The target was a DUF960 domain-containing protein from Lactobacillaceae. Its binding site combined an exposed β-strand with a neighbouring helix and loop.

Target sequence: MFQATDKRFATIAVASQLPDALIDALWLIIDHDLQGVFPLKNLLQFSIAANDQNNVQISFDSETTGDQIAIDTQAAYHTSYPETVLAYDDGHSQTILLPSDVDQD

Starting minibinder, 87 residues: MKELKIRIRIGPRRIDDDGNPYTKVTVYAKEDGKEDKIMTFRVIEKDGNPYFIFKFKDDEHALRLFRELFKKNSLSILLKLIKKLLQ

Predicted starting complex, target first:
Amino acid sequence: MFQATDKRFATIAVASQLPDALIDALWLIIDHDLQGVFPLKNLLQFSIAANDQNNVQISFDSETTGDQIAIDTQAAYHTSYPETVLAYDDGHSQTILLPSDVDQD
Amino acid sequence: MKELKIRIRIGPRRIDDDGNPYTKVTVYAKEDGKEDKIMTFRVIEKDGNPYFIFKFKDDEHALRLFRELFKKNSLSILLKLIKKLLQ
């Protein structure tokens, strides 16, 4: 799952709450830090938090192994950012979305 | 929790004093909601080649946790990450 593709999207909710740089960082993390390292299912869950430098840290918890990875970015943290961001691969396209998008779709 | 798990923290890309880009990676052992640092390493790019500098936490508790993870072959994601960084 999550092979690199040109069919990658973000919902309106994601685009309105996260800057493009963080959306791009999520895709880079999937391709460079998760792929080939963790077993990836159709739905990925990321946590967004401030690190000790008040920059954004993006974390992934593997439900399959119980292991975790966190990536420190250089983007300033803002409390308006969602705490949880999802990625979904339906086998055709891949979408960054919020938990609220799942309840509405 | 009955088993040790791993948490990996990848720091931002930085430049060392010699002008070489590097990334610091910190590895923790997790047990019963507690995290203990067990090692760090830097991945340094010099003349297009990756170089690794490893530093293990020098205390008995951290060394015990590292040995337990190694015995259980629970370091597989770390090895996979290192392999990917060499590519």

The binder's first strand paired with the target's backbone from Asp67 to Asp72, while its second helix lay against target Val37 and Phe38 and reached toward Asp31. All structures and outcomes described here were computed, and none was tested experimentally.

Each trial made substitutions in the parent, meaning the best binder so far.

## Trial 1: Positions 9, 11 and 84

The substitutions were Arg9→His, Gly11→Asn and Lys84→Tyr. In the first strand, Arg9 had formed salt bridges with target Asp52 and Asp72, and Gly11 had grazed Asp72. In the second helix, Lys84 had hydrogen-bonded to the target's backbone at Asp31 and Gln35.

Predicted affinity was far lower, and the binder could not be placed reliably. Losing two positive side chains at an acidic site was a plausible cause.

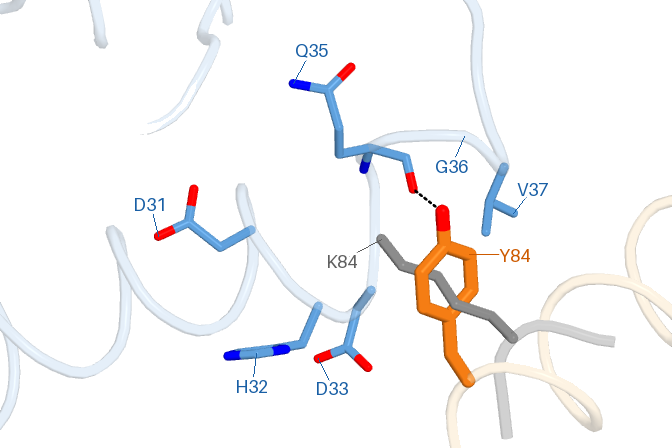
Lys84→Tyr near target Asp31, His32 and Gln35, with the old side chain gray, the new one orange and target residues blue. Here and below, any dashes link polar atoms that lie close in one sampled model; the text counts only contacts that most of the models share.

## Trial 2: Positions 6, 9 and 84

Ile6→Phe changed a first-strand residue that had rested against target Asp67. With it came Arg9→Leu, at the salt bridges, and Lys84→Arg, at the helix's hydrogen bonds.

This design was expected to be a weaker binder. Phe6 kept the strand pairing and Arg84 kept the bonds to the target's backbone. Leu9 lay against target Gln57, Ala70 and Asp72 but offered no charge, which may explain the decline.

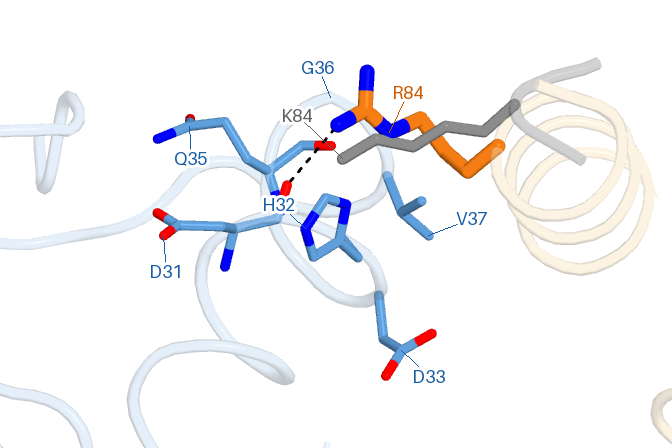
Lys84→Arg beside target Asp31, His32 and Gln35.

## Trial 3: Positions 7, 77 and 81

Arg7→Asn replaced a strand residue that had contacted target Gln57 and Gln68. In the helix, Ile77→Arg changed a contact with target Phe38 and Asp67, and Leu81→Glu one with target Val37.

A much weaker binder was predicted, with no dependable binding arrangement. Charged groups are costly to remove from water, so they probably suited the target's nonpolar Val37 and Phe38 poorly.

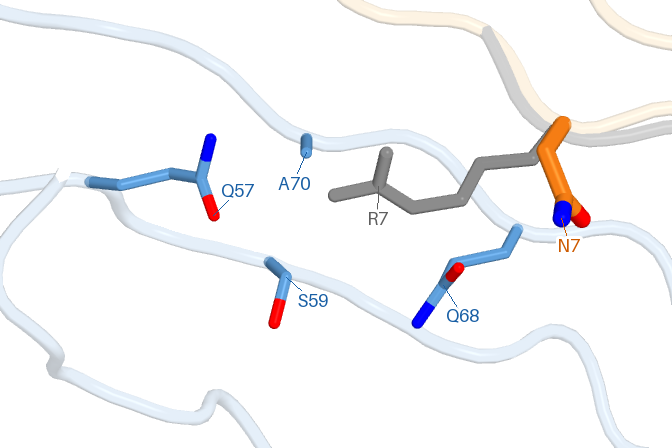
Arg7→Asn with target Gln57, Ser59, Gln68 and Ala70.

## Trial 4: Positions 6, 35 and 80

This trial combined Ile6→Thr, Glu35→Ala and Lys80→Asp. Ile6 had touched target Asp67, Glu35 in the fourth strand had brushed target Gln68, and Lys80 in the helix had leaned on target Val37.

Predicted affinity came out lower. Thr6 preserved the backbone bonds and Asp80 still reached Val37, but binder Arg7 lost its bond to target Gln57. A negative charge at position 80 may have been unfavorable near this acidic surface.

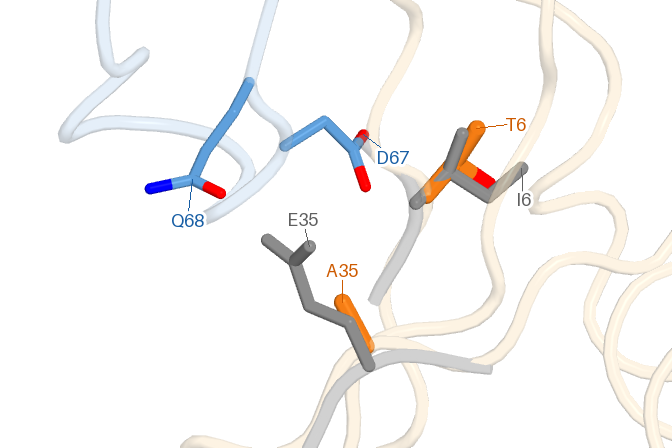
Ile6→Thr and Glu35→Ala near target Asp67 and Gln68.

## Trial 5: Positions 11, 36 and 74

Gly11→Arg, Asp36→Val and Ser74→Lys altered residues with little part in the interface. Gly11 had only grazed target Asp72, while Asp36 in the fourth strand and Ser74 in the helix had no lasting contact.

The result was expected to be a stronger binder and became the parent. Arg11 formed a salt bridge with target Asp72, and Lys74 formed one with target Asp67. Val36 stayed out of contact. Better charge complementarity probably helped, although no substitution was tested alone.

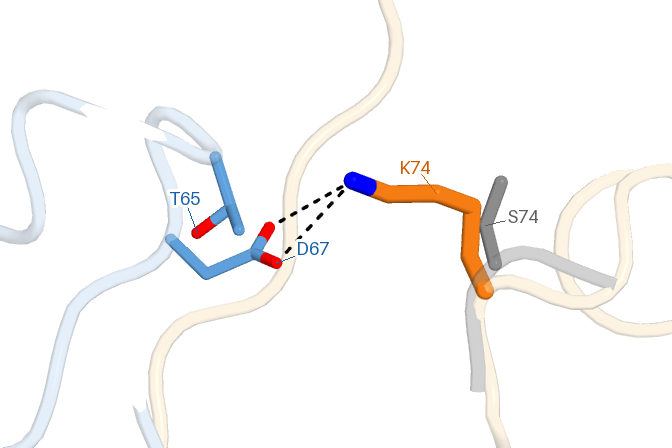
Ser74→Lys beside target Thr65 and Asp67.

## Trial 6: Positions 8, 50 and 52

Ile8→Leu changed a residue that had paired with the target's backbone at Gln68 and Ala70 and rested on its Ile69. Pro50→Lys and Phe52→Val lay in the fifth strand, outside the interface.

Predicted affinity was higher, and all three substitutions were carried forward. Leu8 made the same contacts as isoleucine, and neither Lys50 nor Val52 engaged the target. Nearby, binder Arg11 now lay against target Asp72, and binder Arg7 lost its bond to target Gln57. The contacts did not explain the gain.

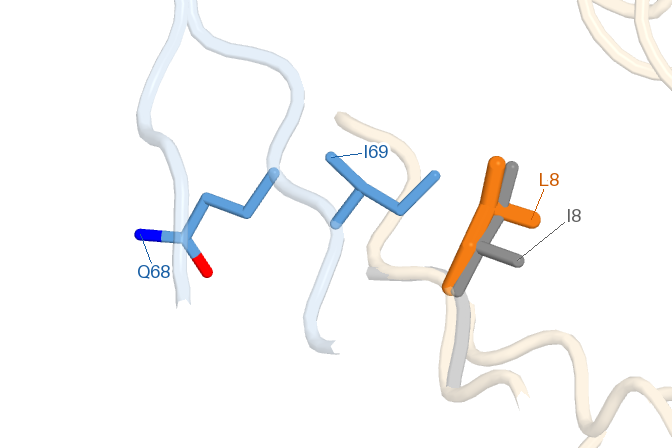
Ile8→Leu against target Gln68 and Ile69.

## Trial 7: Positions 7, 11 and 12

Arg7→Leu, Arg11→Tyr and Pro12→Asn ran along the first strand into the following loop. Arg7 had hydrogen-bonded to target Gln68, Arg11 had touched target Asp72, and Pro12 had sat against target Ile71.

The variant was expected to bind more weakly than the parent. Asn12 gained a hydrogen bond to target Asp33, but Leu7 could not keep the one to Gln68, and binder Leu8 and Ile10 lost nonpolar contacts. Looser packing and reduced positive charge may both have contributed.

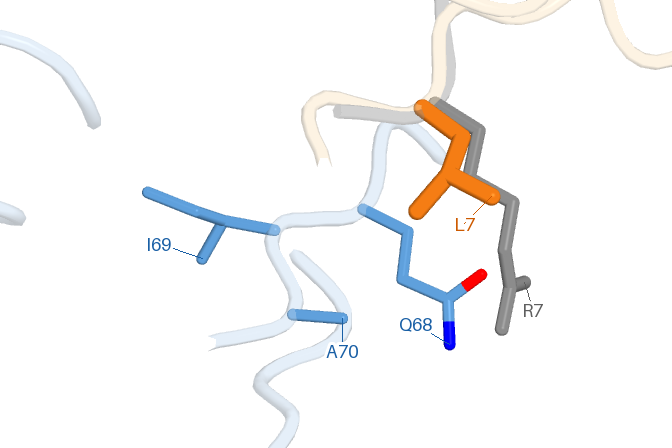
Arg7→Leu alongside target Gln68, Ile69 and Ala70.

## Trial 8: Positions 10, 77 and 84

Next came Ile10→Ser, Ile77→Trp and Lys84→Leu. Ile10 had reached from the first strand to target Asp33, Ile69 and Ile71. Ile77 had covered target Val37 and Phe38, and Lys84 had bonded to the target's backbone.

Predicted affinity was much lower, and no reliable complex emerged. Each change was a possible cause: serine offers little nonpolar surface, tryptophan needs more room, and leucine's side chain cannot donate hydrogen bonds.

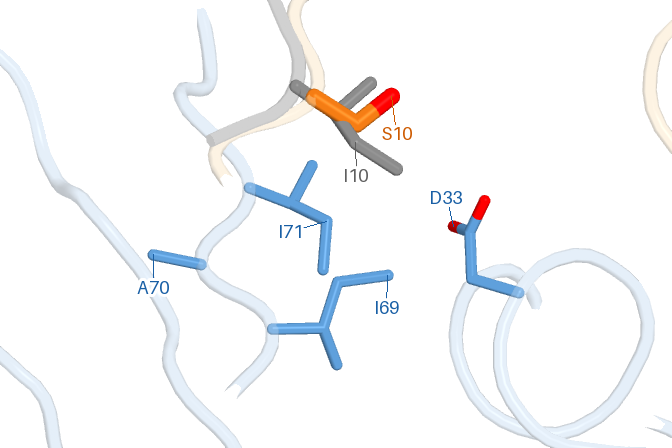
Ile10→Ser among target Asp33, Ile69 and Ile71.

## Trial 9: Positions 8, 14 and 81

The substitutions were Leu8→His, Arg14→Gln and Leu81→Asp. Leu8 had rested on target Ile69, Arg14 in the second strand had no stable partner, and Leu81 had lightly touched target Asp33 and Val37.

This was expected to be a far weaker binder. It docked differently, with His8 hydrogen-bonding to target Asp67, Gln14 bonding to target Asp72, and Asp81 out of contact. Polar replacements for the leucines probably made the original fit against the nonpolar surface unfavorable.

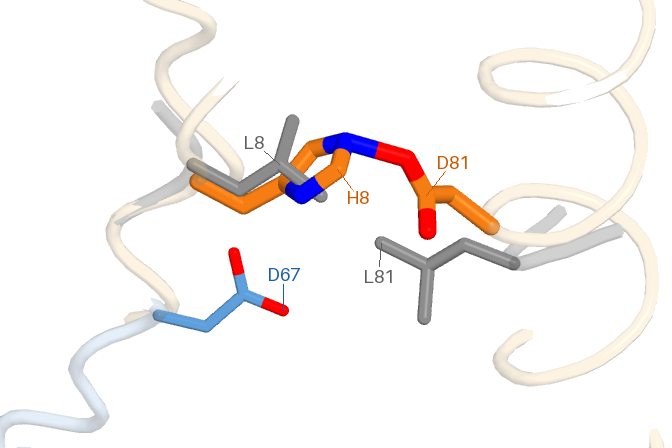
Leu8→His and Leu81→Asp with target Asp67, the old binder superimposed on the new arrangement.

## Trial 10: Positions 14, 80 and 81

Arg14→Tyr, outside the interface, accompanied Lys80→Glu and Leu81→Ser. Both helix residues had met target Val37, Leu81 only lightly.

The design had lower predicted affinity. Tyr14 found no partner, Glu80 still lay against Val37, and Ser81 skimmed it. With these contacts so little changed, the cause was unclear, though a less positive binder may have been less attracted to the acidic site.

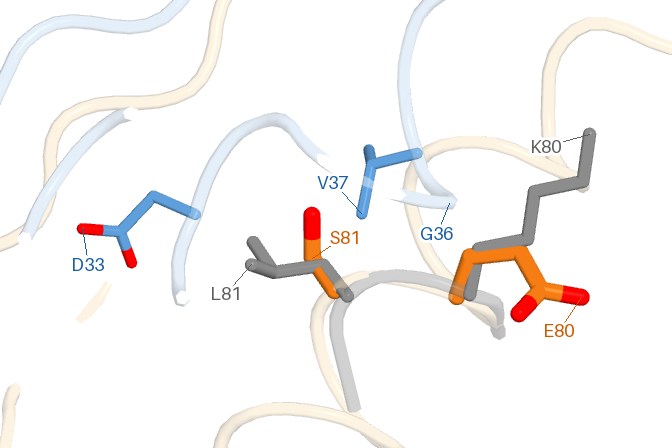
Lys80→Glu and Leu81→Ser near target Asp33, Gly36 and Val37.

## Trial 11: Positions 6, 13 and 85

This trial made Ile6→Val, Arg13→His and Leu85→Pro. Ile6 had taken part in the strand pairing, the backbone of loop residue Arg13 had bonded to target Gln74, and Leu85, near the helix's end, had brushed target Asp33.

A weaker binder was expected. Val6 maintained the pairing and Pro85 gained a backbone hydrogen bond to target His32, but His13 lost the Gln74 bond. Binder Ile77 also left target Phe38, perhaps because proline disturbed the helix.

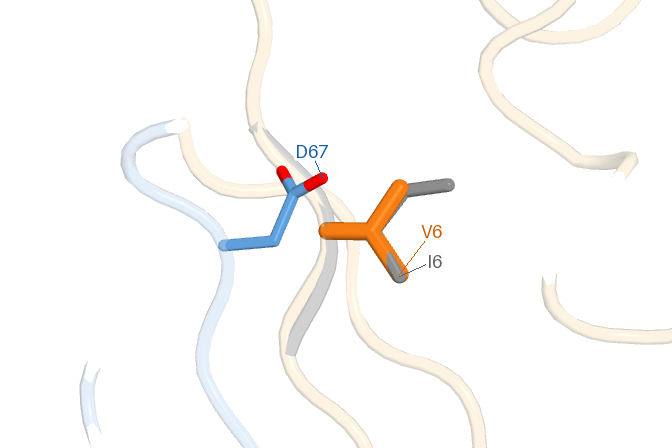
Ile6→Val next to target Asp67.

## Trial 12: Positions 8, 84 and 85

Leu8→Asp replaced the side chain resting on target Ile69. Lys84→Arg changed the residue bonded to target Asp31 and Gln35, and Leu85→Lys changed a marginal contact with target Asp33.

Predicted affinity fell far below the parent's. Arg84 kept its hydrogen bonds and Lys85 formed a salt bridge with Asp33, but Asp8 also sat near that negative charge. The strand had slipped, pairing position 8 with target Ala70 and Asp72. A carboxylate was probably poorly tolerated against Ile69.

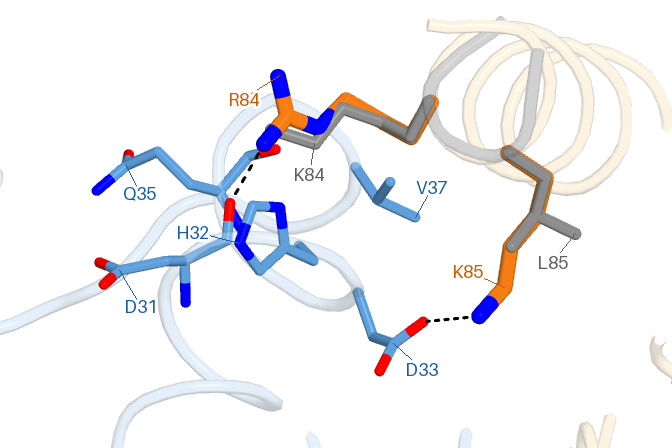
Lys84→Arg and Leu85→Lys near target Asp31, Asp33, Gln35 and Val37.

## Trial 13: Positions 7, 9 and 30

Arg7→Lys, Arg9→Glu and Lys30→Gln were tried together. Arg7 and third-strand Lys30 had both hydrogen-bonded to target Gln68, while Arg9 had bridged target Asp52 and Asp72.

The binder was expected to be much weaker. Gln30 kept its bond, whereas Lys7 merely touched Gln68. Glu9 bonded to target Gln57 but placed a negative charge beside Asp72. Exchanging attraction for repulsion was a likely contributor, although its effect was not isolated.

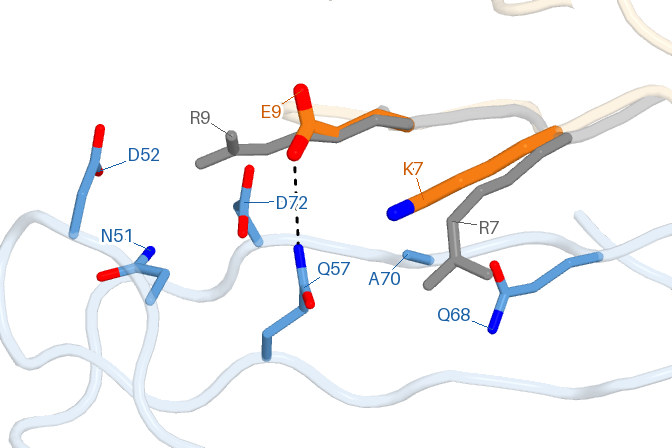
Arg9→Glu and Arg7→Lys with target Asp52, Gln57, Gln68 and Asp72.

## Trial 14: Positions 13, 14 and 80

Here the substitutions were Arg13→His, Arg14→Trp and Lys80→Glu. Arg13 had bonded through its backbone to target Gln74, Arg14 had no regular contact, and Lys80 had leaned on target Val37.

Predicted affinity was lower. His13 touched Gln74 without the hydrogen bond, Trp14 remained unengaged, and Glu80 stayed on Val37. As in the other trials with an acid at position 80, reduced positive charge offered a possible explanation.

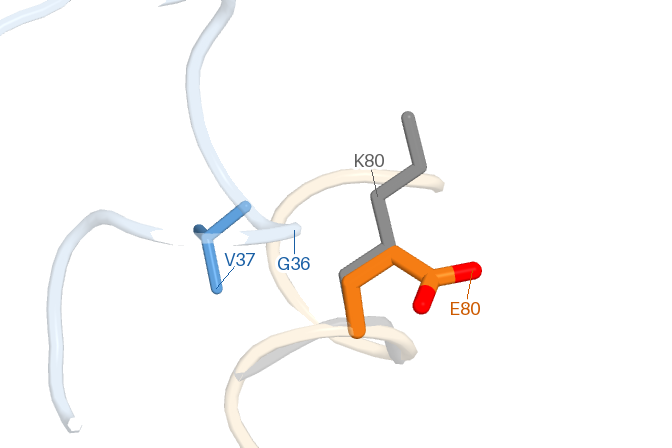
Lys80→Glu beside target Gly36 and Val37.

## Trial 15: Positions 14, 23 and 24

Arg14→Glu, Thr23→Ile and Lys24→Glu changed second- and third-strand residues that had made no persistent contact with the target.

Predicted affinity was essentially unchanged, and the parent was retained. None of the new residues engaged the target, though neighbouring contacts around target Asp72 rearranged. Tolerance of two charge reversals suggested that a charge's location mattered more than the binder's net charge.

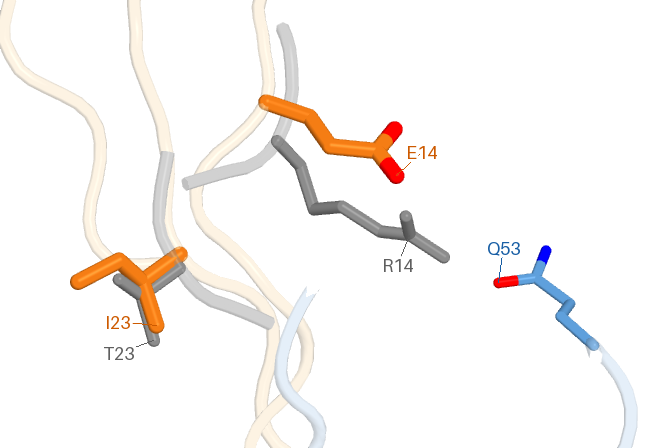
Arg14→Glu and Thr23→Ile shown with target Gln53.

## Trial 16: Positions 5, 8 and 10

Lys5→Thr, Leu8→Ile and Ile10→Asn all lay in the first strand. Lys5 had bonded to the target's backbone at Thr65, Leu8 had touched target Ile69, and Ile10 had nestled among target Asp33, Ile69 and Ile71.

A far weaker binder was predicted. The strand slid, so that Ile8 took over the pairing with target Ala70 and Asp72, Asn10 lost contact, and binder Arg9 lost its bridge to Asp72. Isoleucine had occupied position 8 in the starting design without such a slip, suggesting that the site favored a nonpolar residue where Ile10 had been.

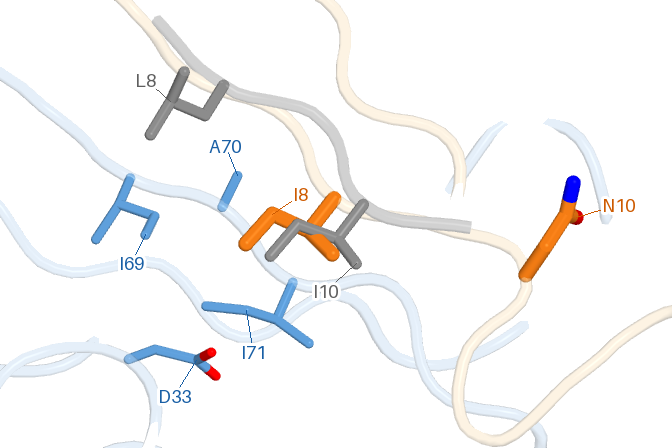
Leu8→Ile and Ile10→Asn near target Asp33, Ile69 and Ile71, the old binder overlaid on the new arrangement.

## Trial 17: Positions 8, 84 and 85

Leu8→Met, Lys84→Glu and Leu85→Glu revisited the residues that had, respectively, touched target Ile69, bonded to target Asp31 and Gln35, and grazed target Asp33.

Predicted affinity was lower than the parent's. Met8 preserved leucine's contacts. Glu84 touched target Val37 but lost the hydrogen bonds, since a carboxylate cannot donate to backbone carbonyls, and Glu85 sat near the like charge of Asp33. The acidic substitutions therefore seemed the likelier cause.

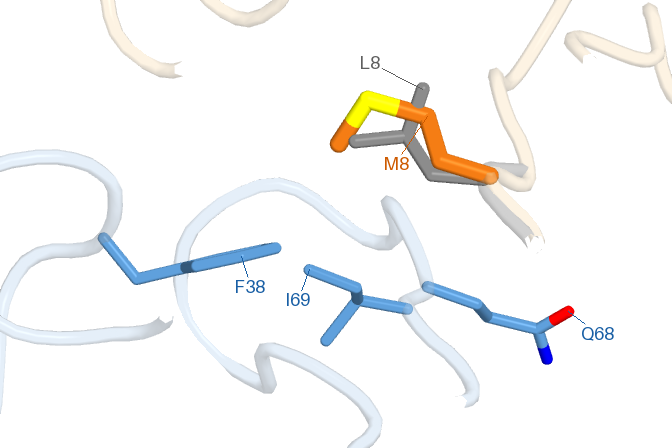
Leu8→Met with target Phe38, Gln68 and Ile69.

## Trial 18: Positions 9, 13 and 81

Arg9→Gln changed the partner of target Asp52 and Asp72, and Arg13→Leu the residue bonded to target Gln74. Leu81→Phe enlarged a side chain that had just reached target Asp33 and Val37.

This design was expected to be a weaker binder. Phe81 made fuller contact with target Asp33, Val37 and Ile69, but Gln9 offered only a hydrogen bond to Asp72, and Leu13 lost the Gln74 bond. The added packing apparently did not compensate.

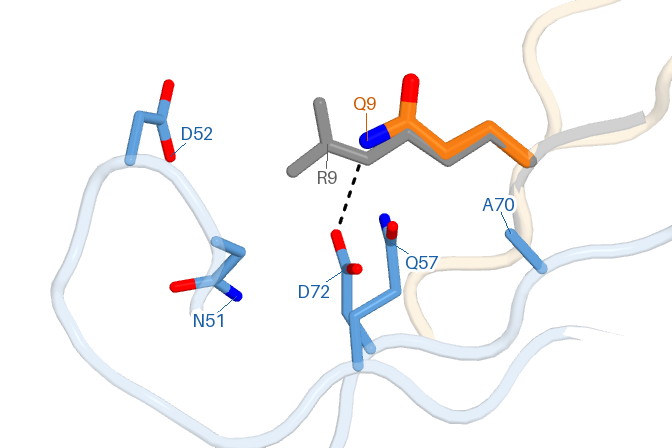
Arg9→Gln near target Asp52, Gln57 and Asp72.

## The best design and what the target favors

The best design came from trial 6. It carried Ile8→Leu, Gly11→Arg, Asp36→Val, Pro50→Lys, Phe52→Val and Ser74→Lys. Its interface was modelled with confidence, and its predicted affinity was far higher than the starting design's.

Final sequence: MKELKIRLRIRPRRIDDDGNPYTKVTVYAKEDGKEVKIMTFRVIEKDGNKYVIFKFKDDEHALRLFRELFKKNKLSILLKLIKKLLQ

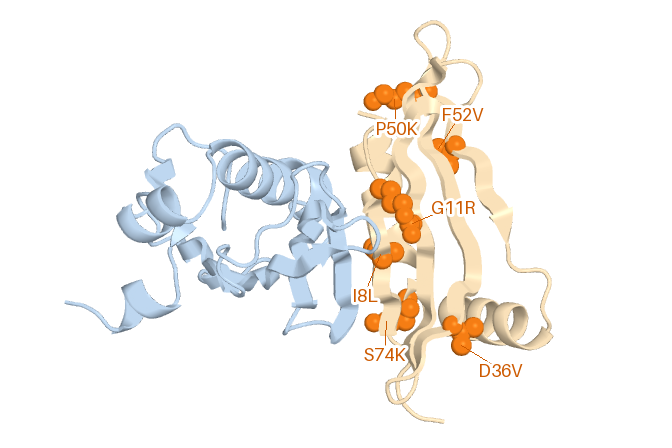
The final complex, with the target pale blue, the binder pale orange and side chains that differ from the start as orange spheres.

The predictions favored a binder strand paired with the target from Asp67 to Asp72. Because neighbouring side chains in a strand point in opposite directions, it could serve two kinds of surface. Nonpolar residues at binder positions 8 and 10 covered target Ile69 and Ile71. On the other face, Arg7 hydrogen-bonded to target Gln68, Arg9 bridged target Asp52 and Asp72, and Arg11 also met Asp72.

In the binder's helix, the favored pattern was lysine at 74 opposite target Asp67, isoleucine at 77 against target Val37 and Phe38, and a positive hydrogen-bond donor at 84 for the target's backbone at Asp31 and Gln35.

Since substitutions came in groups, preferences at single positions remained inferences. With that limit, the predictions argued against polar residues at binder positions 8, 10, 77 and 81, acids at 80, 84 and 85, and replacing Arg9.